# A helical minibinder on the surface of YbeY

The starting design was a 66-residue minibinder that laid its first helix across endoribonuclease YbeY from Spirochaetota, with its second helix beside a long target loop.

Target sequence: MIGIDISYESDEMMARAPQDTVEAVLMKVLDLVGKDSCELSCSFVSERAMRDLNASYRDKDESTDILSFVQSDGNDGFDFPTDGDSPELLGDIIISLDDMEKNCEFFSVAPSQELARLLVHGVLHLVGWDHATNDMDEPMLMKQEELLKIVEKESIA

Starting binder: PKLFFKIFKLFPNIRRLKRRIARTYEKDGDDPRVARYTAMLDELLRSFYRLAALEPNFMPGLSEQV

Here is the predicted structure of the unmutated complex.
Amino acid sequence: MIGIDISYESDEMMARAPQDTVEAVLMKVLDLVGKDSCELSCSFVSERAMRDLNASYRDKDESTDILSFVQSDGNDGFDFPTDGDSPELLGDIIISLDDMEKNCEFFSVAPSQELARLLVHGVLHLVGWDHATNDMDEPMLMKQEELLKIVEKESIA
Amino acid sequence: PKLFFKIFKLFPNIRRLKRRIARTYEKDGDDPRVARYTAMLDELLRSFYRLAALEPNFMPGLSEQV
Repeated sequence: MIGIDISYESDEMMARAPQDTVEAVLMKVLDLVGKDSCELSCSFVSERAMRDLNASYRDKDESTDILSFVQSDGNDGFDFPTDGDSPELLGDIIISLDDMEKNCEFFSVAPSQELARLLVHGVLHLVGWDHATNDMDEPMLMKQEELLKIVEKESIA
Repeated sequence: PKLFFKIFKLFPNIRRLKRRIARTYEKDGDDPRVARYTAMLDELLRSFYRLAALEPNFMPGLSEQV
């Protein structure tokens, strides 16, 4: 059982990243990485909100296009109940569409493709992948591009 | 600054708890976890509406999603 909770800071963000499209990509990525009983959230926030989050939790006074909070990063003061039937709590993905689109302009990439890339990136991070650099020879980034190709092929259909 | 982050963290936990209540009740409506989870949900919903009242223009429709 997959539980995906998507939220938006504004209706404009929902129009730019429709809930059913985002859910479909996340469901596909979770299937591709072998997760069939899990929960995650994906929140779309403003650049200001992302800057505030980055300052509070990463000690950086800057914005970014994506942040991930793995469940193992600890509790934020709420002990969510667990039982033997509970889906695995993967964590939370936070995306700034404004920051993403700045990167789209800089690298000449379509926003729909970049959104899918960020969703793949977020899921990989939540399931335990990491990368020390942004070099494309990083194993996680190679896996990311492999999965993105599969996701894009199916979304075109 | 931390207010809307708290709201964004509350939303998925409210939804997760609603799913846990529904699944547990469907399996056994007399399961004592149903009452326990419902009490926890009530606390989260009160926190959500308290914080949302501080931002009355906060994201239209989010209250309907909780």

At one end of the first helix, binder Phe4, Phe5 and Phe8 met a largely nonpolar surface that included target Val45, Ala49, Leu53 and Phe69. Farther along, a row of arginines faced target Asp5, Glu39 and Asp92.

The structures and binding effects described here were computed, so they are presumably sensible estimates but not measurements. Each step made one replacement in the current lead, the best design up to that point.

## The Phe80 loop and the binder's ends

Leu17Val, in the first helix, left predicted binding about the same and was not kept. Leucine had rested against target Phe80 and Pro81, while valine met Phe78 and Phe80. Binder Arg20 lost its hydrogen bonds to this loop, but either aliphatic side chain seemed to suit the aromatic patch.

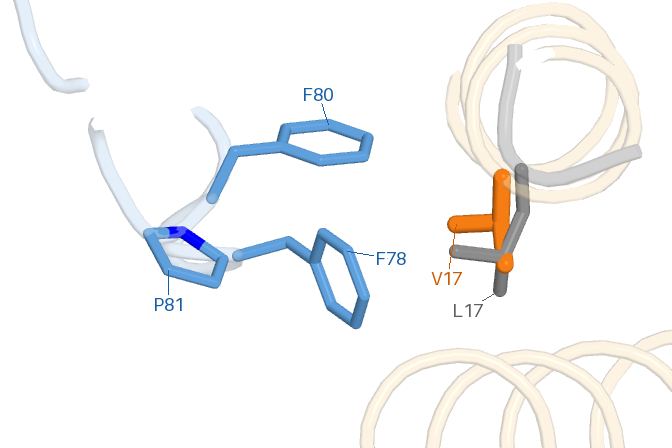
Leu17Val beside target Phe78, Phe80 and Pro81, with the old side chain in gray, the new one in orange and target residues in blue. These views use one predicted model apiece and draw its polar contacts as dashes; some don't hold up in repeat predictions, and the text doesn't count them.

Pro1Met made no appreciable difference to computed binding, and proline stayed. At the binder's amino terminus, proline had only grazed target Asp52, and methionine found no lasting partner.

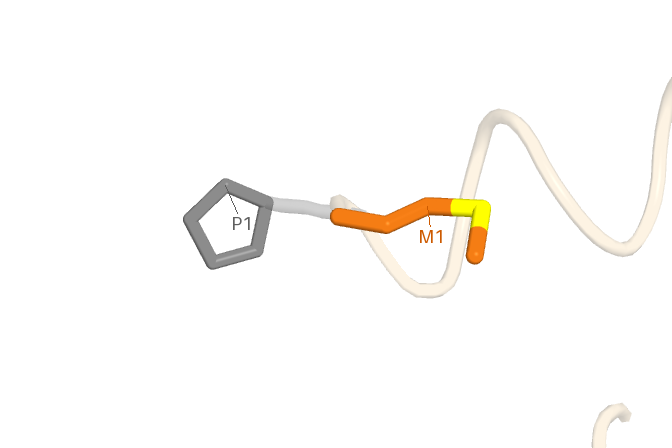
Pro1Met, with the old binder laid onto the new pose and no target residue near enough to draw.

Met59Pro was predicted to strengthen binding and entered the current lead. Both residues, in a loop late in the binder, lay against target Glu9. Elsewhere, binder Lys2 gained a salt bridge to target Asp59, Phe5 gained a backbone hydrogen bond to target Ser56, and Phe4 took over from Phe5 against target Leu53. Proline's restricted backbone may have favored this seating indirectly.

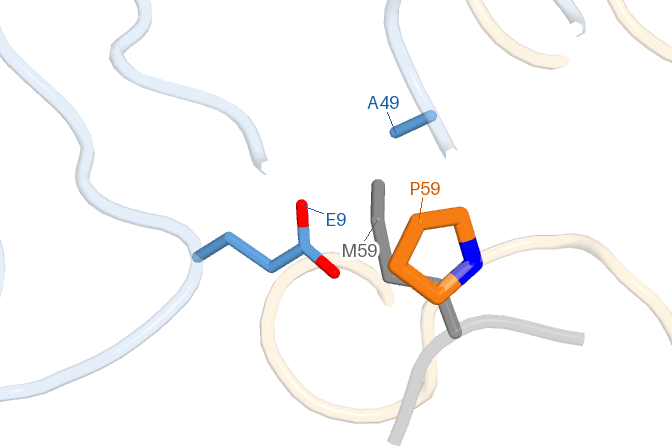
Met59Pro near target Glu9 and Ala49, with the old binder laid onto the new pose.

## The acidic rim at Asp83 and Asp85

Arg36Tyr, in the second helix, gave a comparable predicted binder and was set aside. Arginine's salt bridge to target Asp83 disappeared, and tyrosine made no persistent contact. Binder Arg33 formed its own bridge to Asp83, perhaps compensating.

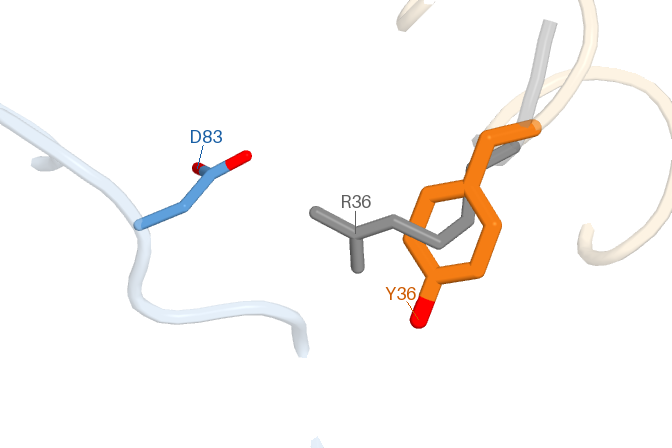
Arg36Tyr beside target Asp83.

With Arg33Asp, computed binding held level and the lead stood. Arginine had touched target Asp83 and paired with Asp85, whereas aspartate engaged neither, and binder Arg36 also lost its bridge. Such loop ion pairs may be worth little because water competes for both charges.

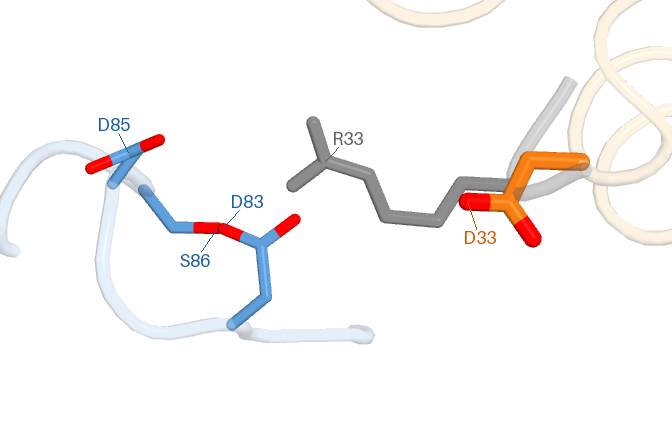
Arg33Asp near target Asp83, Asp85 and Ser86.

Arg36Lys was predicted to leave binding essentially unchanged and was not adopted. Lysine preserved the positive charge and the salt bridge to target Asp83, although binder Lys9 lost its pairing with target Asp92.

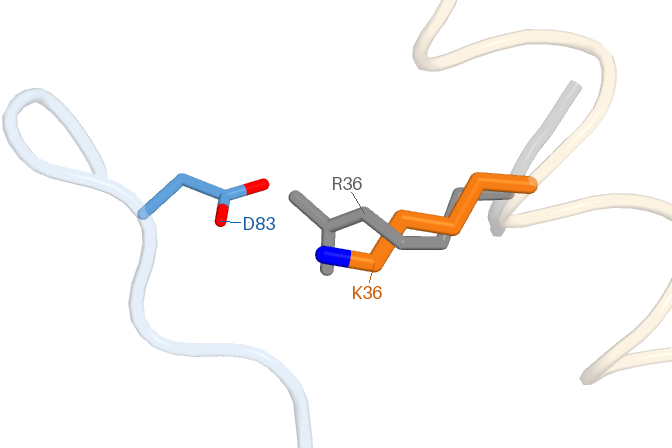
Arg36Lys beside target Asp83.

Lys27Arg, late in the first helix, had little effect on computed binding, so lysine remained. Lysine had paired with target Asp85, while arginine found no regular partner, again suggesting that bridges to this rim were dispensable.

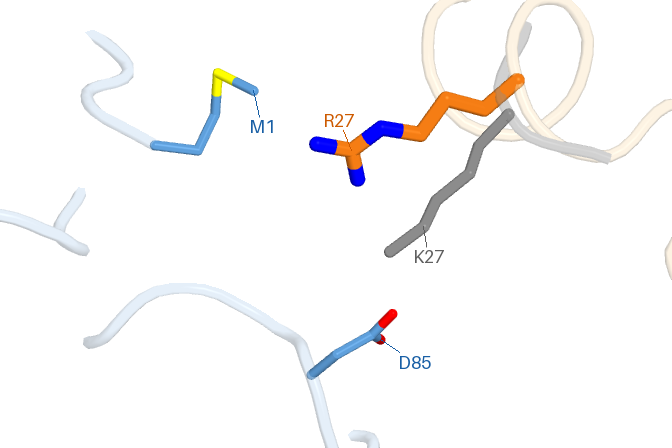
Lys27Arg with target Met1 and Asp85.

## Around the target's Ser56 helix and Glu9

Phe5Trp produced neither a better nor a poorer predicted binder and was not carried forward. Tryptophan kept the contacts with target Ser56, Tyr57 and Phe69 and also reached Leu53. The site apparently had room for a larger ring without rewarding it.

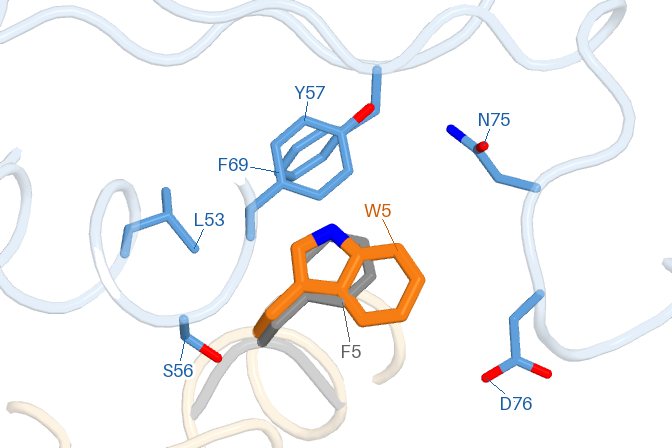
Phe5Trp among target Leu53, Ser56, Tyr57 and Phe69.

Lys2Gly sent computed binding sharply up and joined Met59Pro in the current lead. Lysine, just ahead of the first helix, had paired with target Asp59 and hydrogen-bonded to the backbone of Ser56. Glycine bonded to Ser56 through its own main chain, including a backbone-to-backbone link. Having no side chain probably allowed a close fit that outweighed the lost salt bridge.

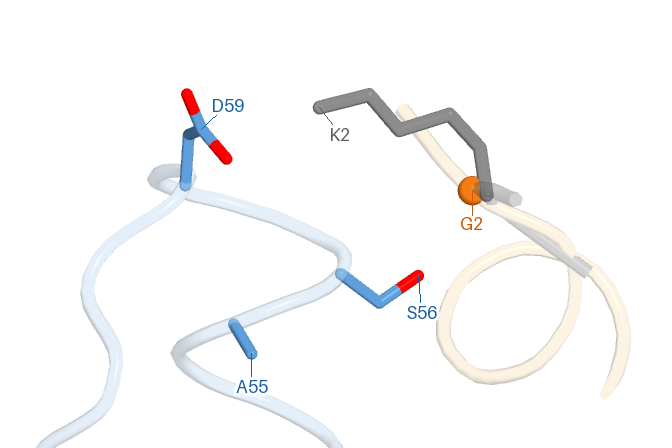
Lys2Gly near target Ala55, Ser56 and Asp59.

Pro59Met, a return to the starting residue, was predicted to weaken binding greatly, and proline was retained. Contact with target Glu9 persisted, but binder Gly2 lost its hydrogen bonds to target Ser56, and Phe4 lost contact with target Asp52. This supported the inference that Pro59 helped position the binder's amino-terminal end.

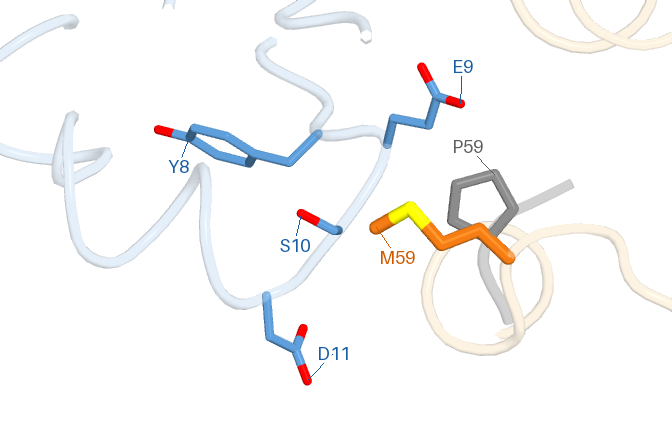
Pro59Met near target Tyr8, Glu9, Ser10 and Asp11, with the old binder laid onto the new pose.

Asn57Tyr, in the same binder loop, made a poorer predicted binder and was dropped. Asparagine had only brushed target Asp52, and tyrosine settled against nothing on the target. Binder Phe5 lost contact with target Leu53, but the contacts offered no clear explanation.

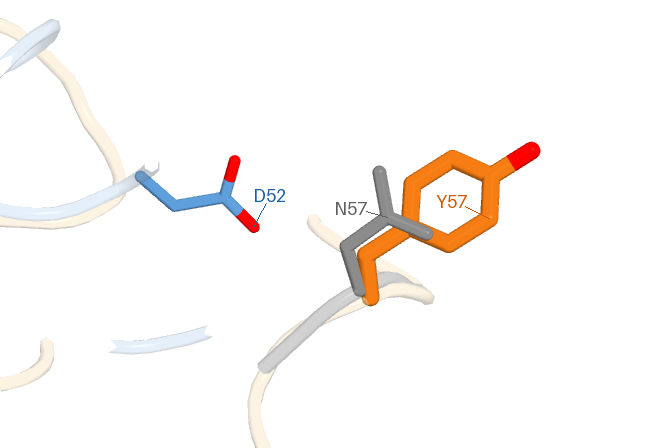
Asn57Tyr near target Asp52.

## Along the binder's first helix

Arg20Tyr lowered computed binding and was not kept. Arginine had formed a salt bridge to target Glu39 and hydrogen bonds to Ser86 and the Pro81 backbone. Tyrosine still lay against Phe80 and hydrogen-bonded to Glu39, but it lacked the charge and the bonds to the loop, which probably accounted for the decline.

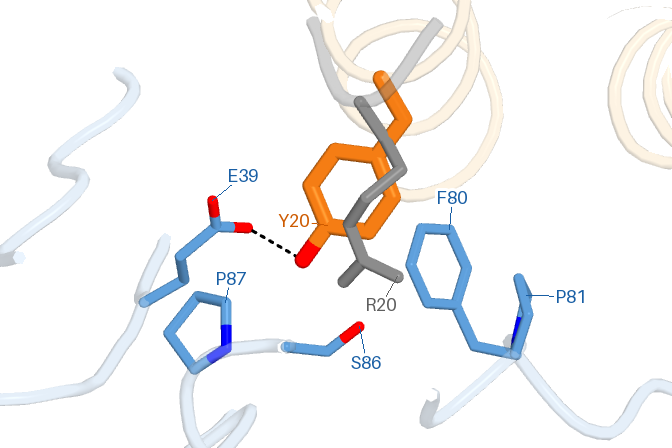
Arg20Tyr among target Glu39, Phe80, Pro81 and Ser86.

Phe4Gln gave a far poorer predicted binder, leaving the lead unchanged. The ring had covered target Ala49, Asp52 and Leu53, and of these glutamine kept only Asp52. A new backbone hydrogen bond to Ser56 apparently could not make up for the lost nonpolar burial.

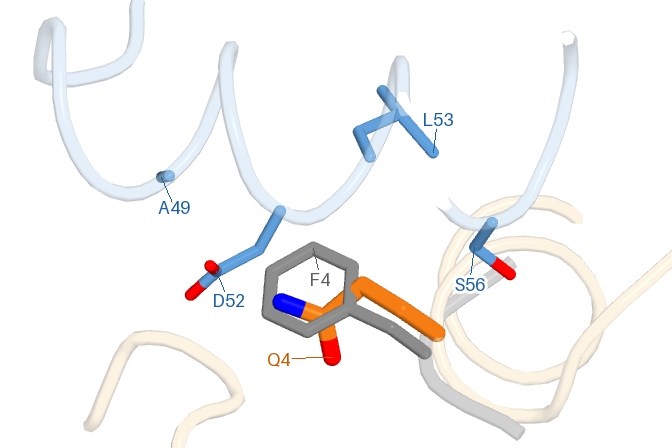
Phe4Gln against target Ala49, Asp52, Leu53 and Ser56.

After Arg23Glu, predicted binding stayed much as it was, and arginine remained. A salt bridge to target Glu39 gave way to contact with Met1. Binder Arg20 still paired with Glu39, which may explain why charge reversal was tolerated.

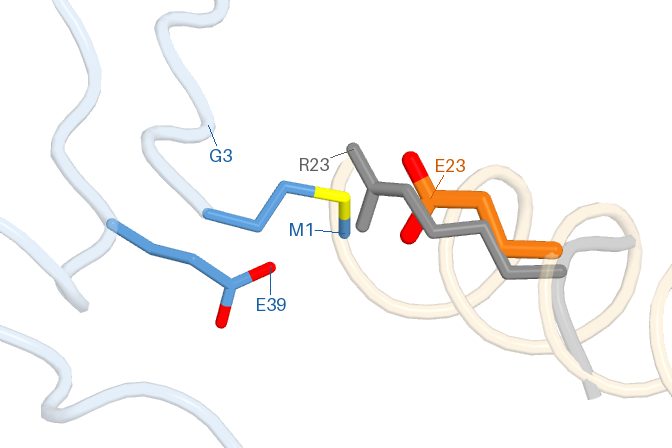
Arg23Glu near target Met1, Gly3 and Glu39.

Arg19Leu was predicted to weaken binding severely and was discarded. Arginine had lain against target Asp5, on a strand, and formed a salt bridge with it. The variant could not be placed reliably, so its contacts were unknown, but removing that carboxylate's charged partner was a plausible cause.

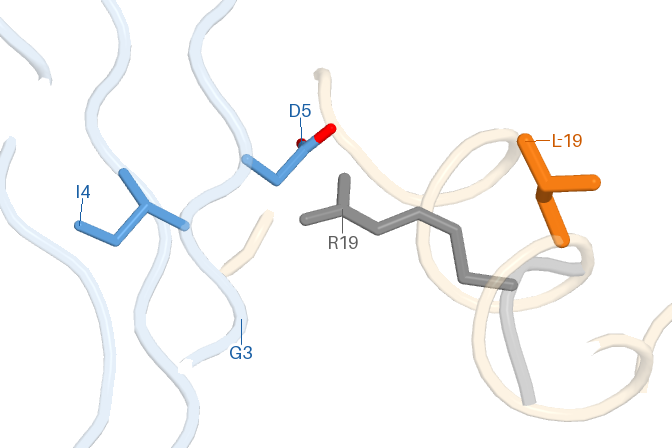
Arg19Leu near target Gly3, Ile4 and Asp5, with the variant laid onto the earlier design's pose.

With Gly2Thr, just before the helix, computed binding went down, and glycine stayed. Threonine hydrogen-bonded to target Asp52 and Ser56, but the backbone-to-backbone link vanished, as did the bond from binder Phe5 to Ser56. As with lysine, a side chain here seemed to hinder the main-chain fit.

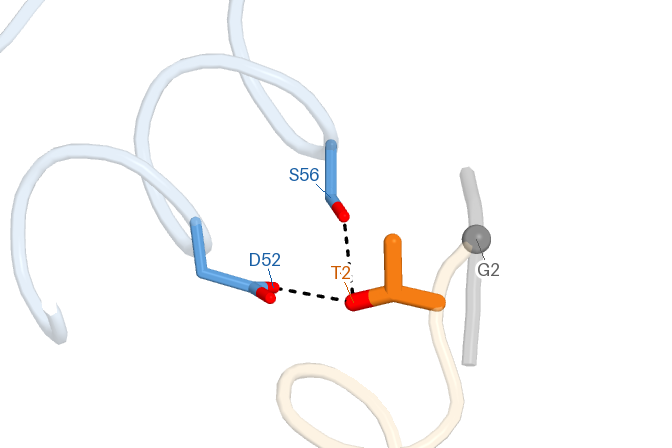
Gly2Thr beside target Asp52 and Ser56.

Arg15Tyr weakened predicted binding and was set aside. Tyrosine maintained contact with target Asp5 but could not reproduce arginine's salt bridge, and binder Arg23 and Arg33 lost their bridges too. Together with Arg19Leu, this suggested that Asp5 favored positive charge over bulk alone.

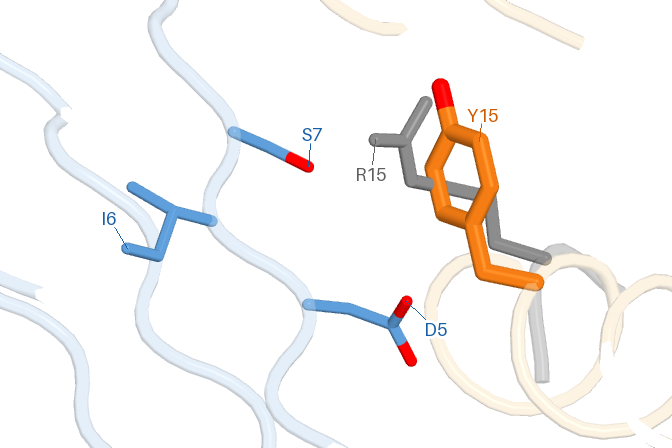
Arg15Tyr beside target Asp5, Ile6 and Ser7.

Pro12Val yielded a better predicted binder, which became the current lead. Proline had rested on target Asp92, whereas valine only skimmed Ser41, Ser43 and Asp92. Binder Arg15 gained a hydrogen bond to the backbone of target Ile6. Proline lacks the amide hydrogen used in helical bonding, so the benefit may have come from a more regular helix.

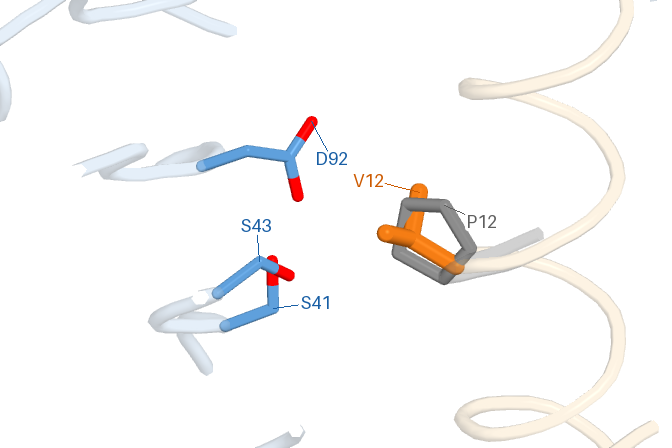
Pro12Val near target Ser41, Ser43 and Asp92.

## The interface as a whole

The best design overall carried Lys2Gly + Pro12Val + Met59Pro and was a far better predicted binder than the start, with a confidently modelled interface.

Final binder: PGLFFKIFKLFVNIRRLKRRIARTYEKDGDDPRVARYTAMLDELLRSFYRLAALEPNFPPGLSEQV

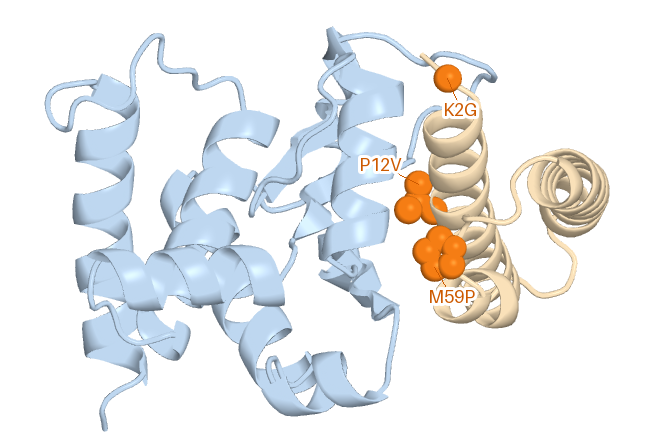
The final complex, with the target in pale blue, the binder in pale orange and side chains that differ from the start as orange spheres.

For this target, the predictions favored aromatic rings at binder positions 4 and 5, over the surface formed by target Ala49, Leu53, Tyr57 and Phe69. They also favored arginines at 15 and 19 facing target Asp5, and at 20 linking target Glu39 to the Phe80 loop. Backbone character appeared important too, with glycine preferred at 2 against target Ser56, valine over proline at 12, and proline over methionine at 59.

Binder positions 1, 17, 23, 27, 33 and 36 tolerated the replacements tried. The predictions argued against a side chain at 2, a polar residue at 4, tyrosine at 57, and uncharged substitutes for the arginines at 15, 19 and 20.